Designing a minibinder against a rubrerythrin domain

The target chain ends in a phenylalanine, a large aromatic ring on a short tail beside a mostly helical binding site. The protein is a rubrerythrin diiron-binding domain-containing protein from Pelodictyon luteolum, and we approach it with a three-helix minibinder of 78 residues. Every structure and outcome here is a computer prediction, untested by experiment.

Target sequence: MSLSSITSKDLLGRLQNAIYLEETGIALYTKHLANTLFFSGFSASKRLRMQEILALLASESKGHEAALYNVIEFVNSSGLDVYPREF

Starting binder: ESKKREAKAILKAQKERLEGRKGGGDDRVEEALQELIELFDDADNSFPYDLVVSLIDFFKKLKEMIISLIDSVLAKLQ

Co-folded model of the target and the binder:
Amino acid sequence: MSLSSITSKDLLGRLQNAIYLEETGIALYTKHLANTLFFSGFSASKRLRMQEILALLASESKGHEAALYNVIEFVNSSGLDVYPREF
Amino acid sequence: ESKKREAKAILKAQKERLEGRKGGGDDRVEEALQELIELFDDADNSFPYDLVVSLIDFFKKLKEMIISLIDSVLAKLQ
Repeated sequence: MSLSSITSKDLLGRLQNAIYLEETGIALYTKHLANTLFFSGFSASKRLRMQEILALLASESKGHEAALYNVIEFVNSSGLDVYPREF
Repeated sequence: ESKKREAKAILKAQKERLEGRKGGGDDRVEEALQELIELFDDADNSFPYDLVVSLIDFFKKLKEMIISLIDSVLAKLQ
């Protein structure tokens, strides 16, 4: 059965999970995939461009985290216990 | 009331930032993701193309999920 609302506690859990996923992505973009590219057969110019794009994704993910912290701060301070489920 | 209005404005601005600019060719992230695909697709080596596609899908789906979470709060503030 589909739910039409979500508790603030469940919403906070999902917001925190989203932060965890963003941190995982940042590590993937800036560390793991970048290290793999270093040992690849790509040309130096292609590797540089690929790393620039991955850095852009990491920068966007940090912006996503800022938005998530703003939402978390609101939910924690609002006193509202139930929200419409839009996901 | 003014706190509710201020919070709504802040969260709406954050949502708009995540959605980026609509239309045109000014979506830097979407253009960069397409370029990333083409760089890996043009590669003549064993780097796993499917991993790059999965990474892009992960990034986009996470953004969509965050937007939906923000929408739940904005809907309450309507």

At the start, the binder's first helix lies along the target from H64 to F74, and its second covers the target's M50, I53 and L57. The third runs from the target's L33 past L21 to that terminal F87. A script chooses the swaps, always in the binder, and each mutant is built on and compared with the best design so far, the incumbent.

1. With L18V in the first helix and G24V in the following loop, the mutant outperforms the starting design in silico. V18 meets the target's H64 as leucine did, and V24 makes no lasting contact. Nearby, binder Q14 gains a hydrogen bond to target N70, and binder L11 shifts from N70 to F74. The first helix may sit better, though neither swap can be credited alone. Both carry forward.

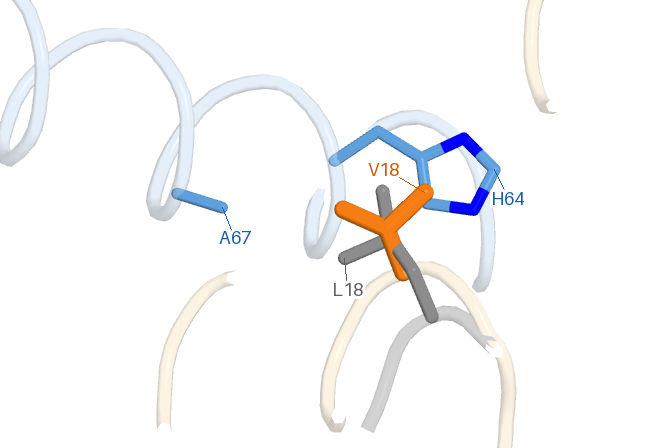
L18V beside target H64 and A67, with the old side chain gray, the new one orange and target residues blue. These views use one predicted model apiece and draw its polar contacts as dashes; the text follows the consensus of the predictions, so the two can differ.

2. Next come L11F, L33A, F40P and K76R, which underperform in silico. A33 no longer reaches target L57, and P40 gives up a hydrophobic patch made of target L37, F42 and M50. Proline also disrupts helices, so damage to the second helix is a plausible cause. F11 adds contact with target N70, while R76 keeps lysine's hydrogen bond to the backbone of target V82.

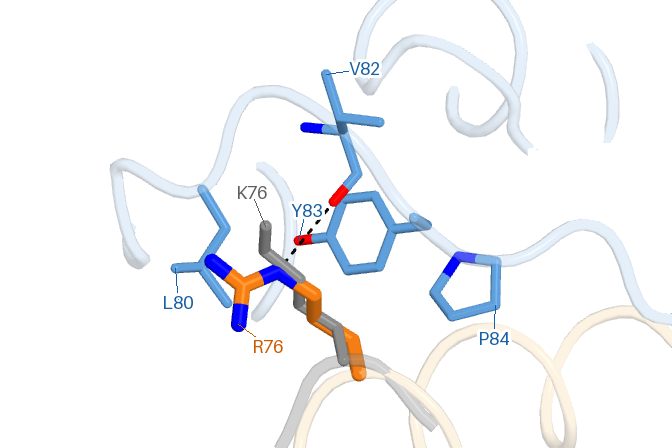
K76R with target L80, V82, Y83 and P84.

3. R28Y, A32L, S68L and L69M leave the mutant level with the incumbent, which stays. Y28 only grazes target L56, as arginine did, and L32 extends from target I53 to L56. L68 still meets target F87, and flexible, nonpolar M69 fits where leucine sat, among target L11, R14, L15 and F87. The added bulk brings no net gain.

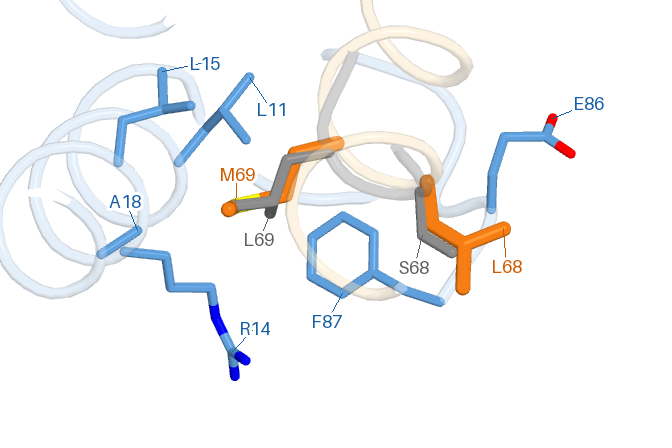
L69M and S68L among target L11, R14, L15, A18, E86 and F87.

4. The mutant carrying I10V, L39I, P48A and K76R outperforms the incumbent in silico. On the second helix, I39 keeps target M50 and trades R49 for F42 and K46. V10 has no steady partner, A48 brushes target F38, and R76 retains the bond to target V82. A better hydrophobic fit at 39 may help, as may removing proline, but no swap is isolated. All four carry forward.

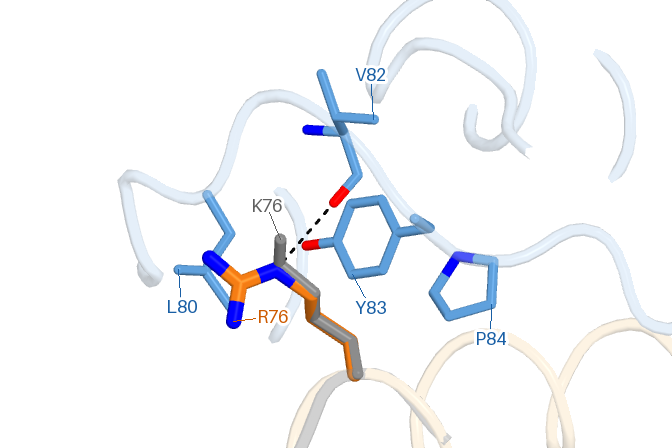
K76R next to target L80, V82, Y83 and P84.

5. L11Y, F40Y, L69F and L77R together underperform in silico by a wide margin. Both Y11 and R77 lose the target's F74, a ring their leucine predecessors covered from the first and third helices. Uncovering it probably hurts. Y40 gains a hydrogen bond to the backbone of target F38, and F69 adds target L11, without rescuing the mutant.

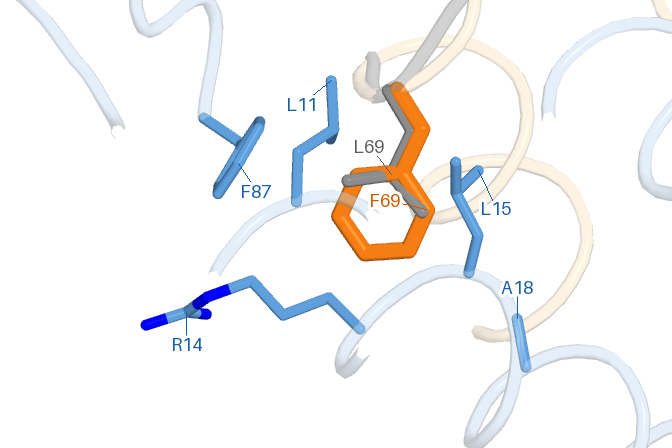
L69F among target L11, R14, L15, A18 and F87.

6. For E35Y, L36K, L55I and I66V, the result is severe underperformance in silico. Y35 forfeits the salt bridge with target R49, and K36 puts a charge where leucine covered target M50 and I53. On the third helix, I55 exchanges target L28 for L54, while the shorter V66 keeps target L68 but loses A18 and E22. Any of these could contribute.

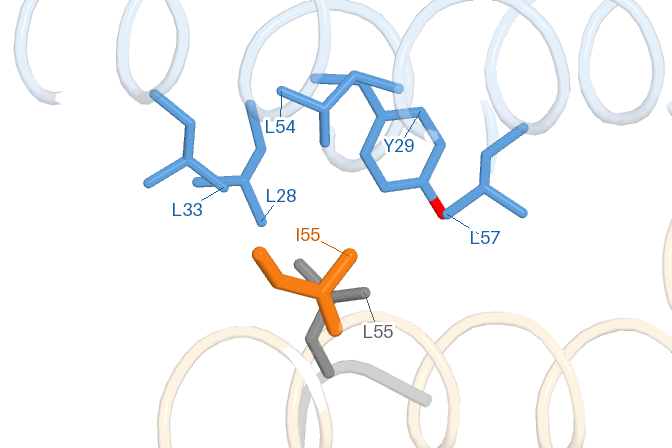
L55I with target L28, Y29, L33, L54 and L57.

7. L33M with F59Y ties with the incumbent and is not kept. M33 rests on target L57 just as leucine did. Y59 keeps phenylalanine's neighbours, target Y29, L57, E60 and H64, and its hydroxyl finds no hydrogen bond there. These conservative swaps appear to preserve the fit.

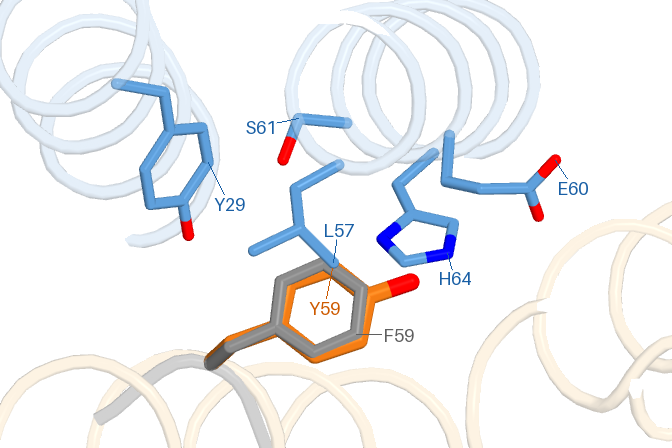
F59Y beside target Y29, L57, E60, S61 and H64.

8. When K3I is paired with S72E, the mutant underperforms in silico. Position 3 stays clear of the target. Binder S72, however, was hydrogen bonded to the backbone of target P84 and E86 in the tail. Glutamate abandons those bonds for a salt bridge with target R14 and contact with target L11. The new charge pair seems a poor exchange for a small hydroxyl holding the tail.

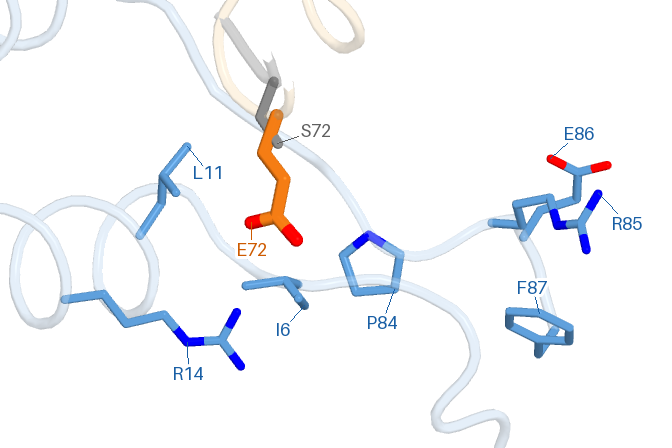
S72E with target I6, L11, R14, P84, R85, E86 and F87.

9. Now R17E, L33M, I39W and R76W, and the mutant underperforms badly in silico. E17 loses target G63, W39 trades target F42 for R49, and M33 keeps target L57. W76 meets target I6 and L11, giving up arginine's hold on L80, Y83, P84 and the V82 backbone. Binder S68 and L69 also lose target F87, which suggests that the tail has come loose.

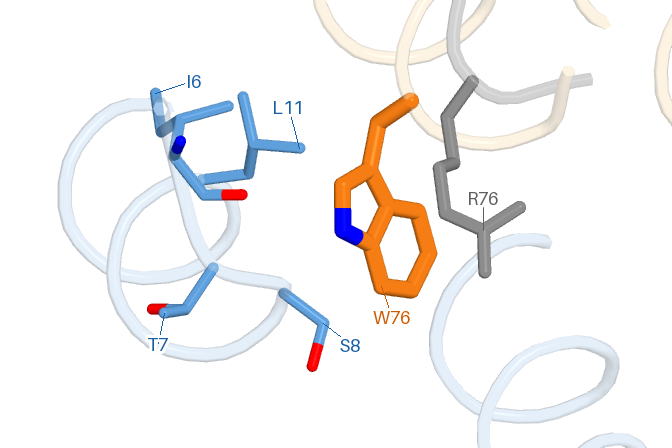
R76W with target I6, T7, S8 and L11, the old binder overlaid on the new pose.

10. R5E, V10I, R28E and A75K perform on a par with the incumbent, so it stands. Positions 5 and 10 have no lasting target contact, and E28 touches target L56 as arginine did. K75 stays against target P84 and E86 and adds a salt bridge to the latter. Such pairs often yield little at an exposed edge, where water competes for both charges.

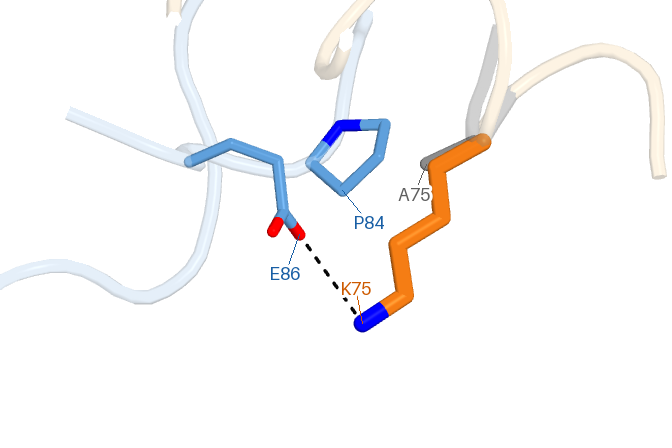
A75K beside target P84 and E86.

11. The combination of L11W, R28M, F58H and R76L underperforms in silico. W11 leaves target F74 for target L11 and L15, and M28 only skims target L56. H58 hydrogen bonds to the backbone of target L21, but loses phenylalanine's packing against L21 and G25. L76, whose side chain cannot donate a hydrogen bond, meets the start of the target chain instead of the tail. The cost may be shared among these changes.

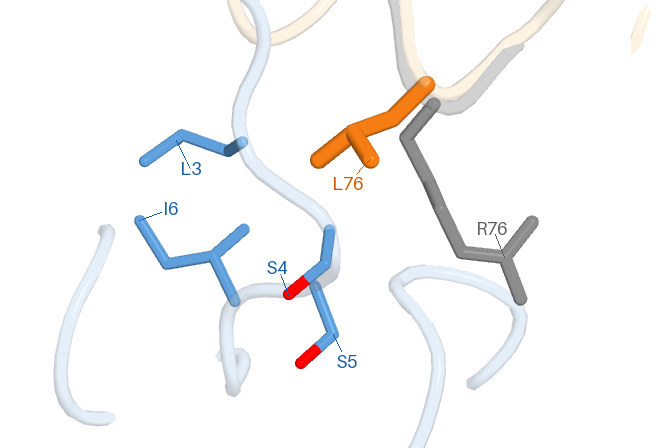
R76L with target L3, S4, S5 and I6, the old binder overlaid on the new pose.

12. K12Q, Q34K, A43S and R76K make no clear difference, and the incumbent remains. Positions 12 and 34 lie off the interface, and S43 touches target F42 as alanine did. K76 reproduces arginine's contacts, including the bond to target V82, so either long, positive side chain can apparently serve.

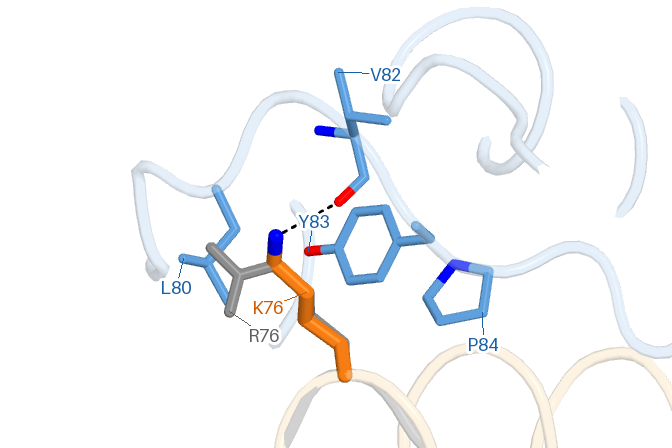
R76K with target L80, V82, Y83 and P84.

13. With I39A, A48T, L69Q and L77K, the mutant underperforms heavily in silico. A39 keeps target M50 but loses F42 and K46, while T48 merely brushes target T36. Q69 bonds to the backbone of target R14, yet places a polar amide against L15 and F87. K77 loses target F74, as arginine did. Weakened hydrophobic packing in several places is the likely explanation.

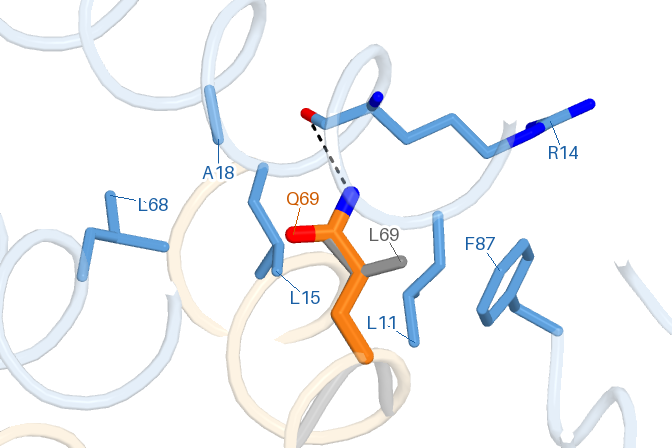
L69Q among target L11, R14, L15, A18, L68 and F87.

14. L36R, L69I, D71K and R76W underperform in silico, and the gap is large. R36 loses target M50 and brings its positive charge close to target R49, where repulsion is expected. On the third helix, I69 loses target F87, K71 loses target E86, and W76 drops the V82 bond to lie against target S8, L11, V75 and L80. Both the second helix and the hold on the tail appear to suffer.

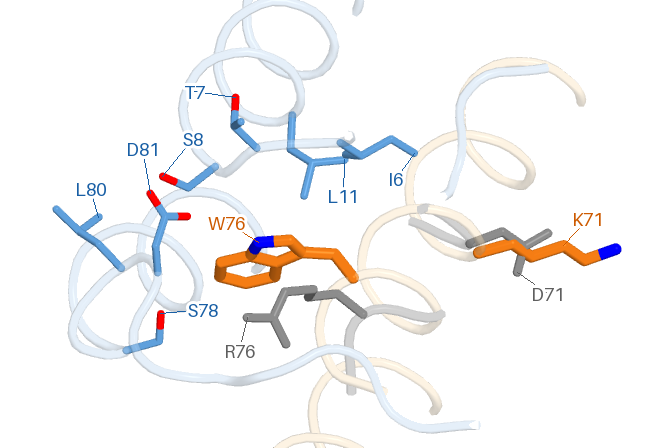
R76W and D71K with target I6, T7, S8, L11, S78, L80 and D81, the old binder overlaid on the new pose.

15. Pairing L11F with F59Y gives a mutant that underperforms in silico. F11 keeps target V71 and F74 and adds V75, whereas Y59 this time loses target Y29. Binder R17, I66 and S68 also lose contacts. Since F59Y was tolerated alongside L33M, suspicion falls on F11, whose ring may disturb how the helices sit. Every mutant with an aromatic at 11 has fallen short, though always with other swaps present.

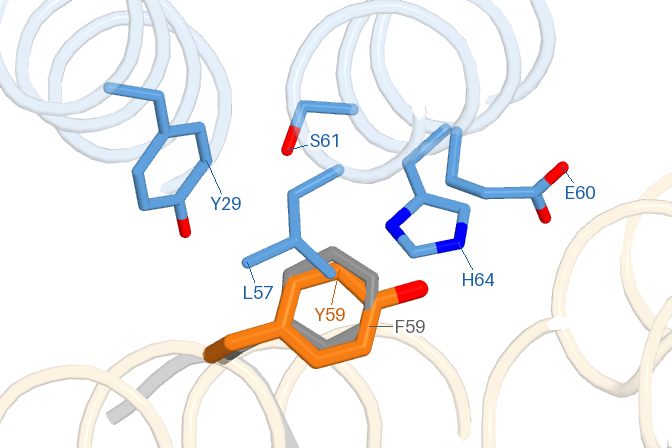
F59Y among target Y29, L57, E60, S61 and H64.

16. The mutant with Q14A and R76K underperforms in silico. A14 still touches target A67 but cannot hydrogen bond to N70. K76 here bonds to the backbone of target I6 instead of V82. Because lysine was tolerated earlier, the missing glutamine is the likelier cause, although the shift around 76 may contribute.

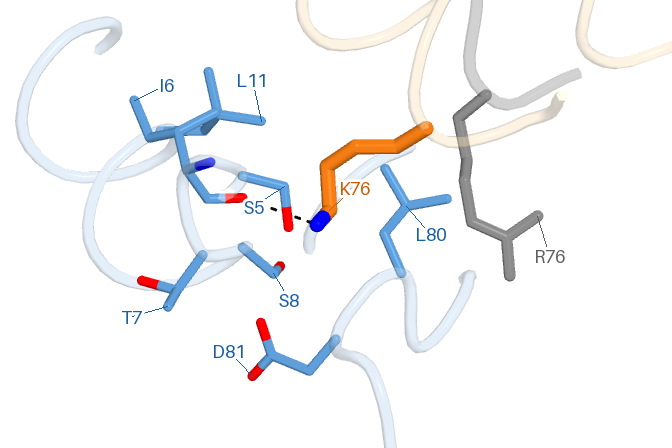
R76K with target S5, I6, T7, S8, L11, L80 and D81.

17. Q14I and V52W underperform the incumbent in silico. Like alanine, I14 keeps target A67 and loses N70, again suggesting that the amide matters. On the third helix, W52 leaves target F38 and spreads over target L33, L37, M50 and L54, while binder L11, R17 and I66 lose contacts. The bulky ring may share the blame.

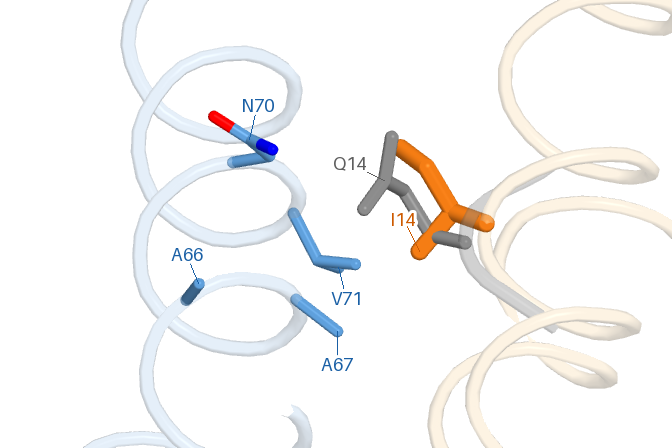
Q14I beside target A66, A67, N70 and V71.

The best design overall is mutant 4, which carries I10V, L18V, G24V, L39I, P48A and K76R. It far outperforms the starting design in silico, and its interface is predicted with confidence.

Final binder: ESKKREAKAVLKAQKERVEGRKGVGDDRVEEALQELIEIFDDADNSFAYDLVVSLIDFFKKLKEMIISLIDSVLARLQ

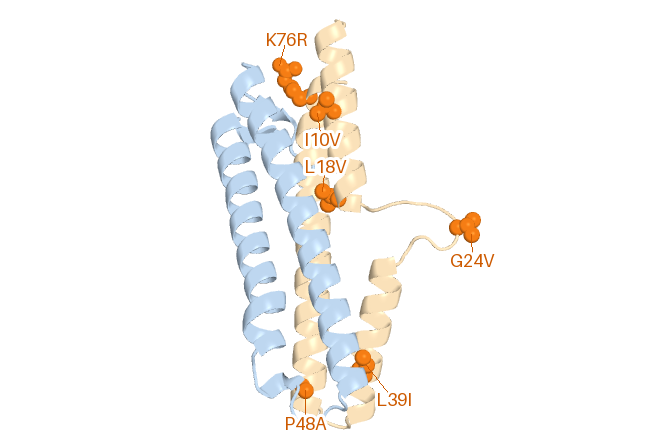
The final complex, with the target pale blue, the binder pale orange and side chains that differ from the start as orange spheres.

So what does this target want? With the caution that swaps always came in groups, the predictions favor a long hydrophobic surface held by a few polar contacts. Binder L11 and L77 cover target F74, while binder L36, I39 and F40 gather around target M50. Leucine or methionine suits binder 33, against target L57, and binder 69, against target L15 and F87. Binder L55, F58, F59, L62 and I66 supply the nonpolar middle of the third helix, with tyrosine at 59 tolerated in one setting.

Among polar contacts, the predictions favor binder Q14 for target N70, binder E35 for target R49, and a hold on the backbone of the target's tail through S72 and arginine or lysine at 76. They disfavor aromatics at binder 11, positive charge at 36 or 77, proline at 40, glutamate at 72 and hydrophobic replacements at 14 or 76. In these models, a new salt bridge or extra bulk rarely makes up for a contact given away.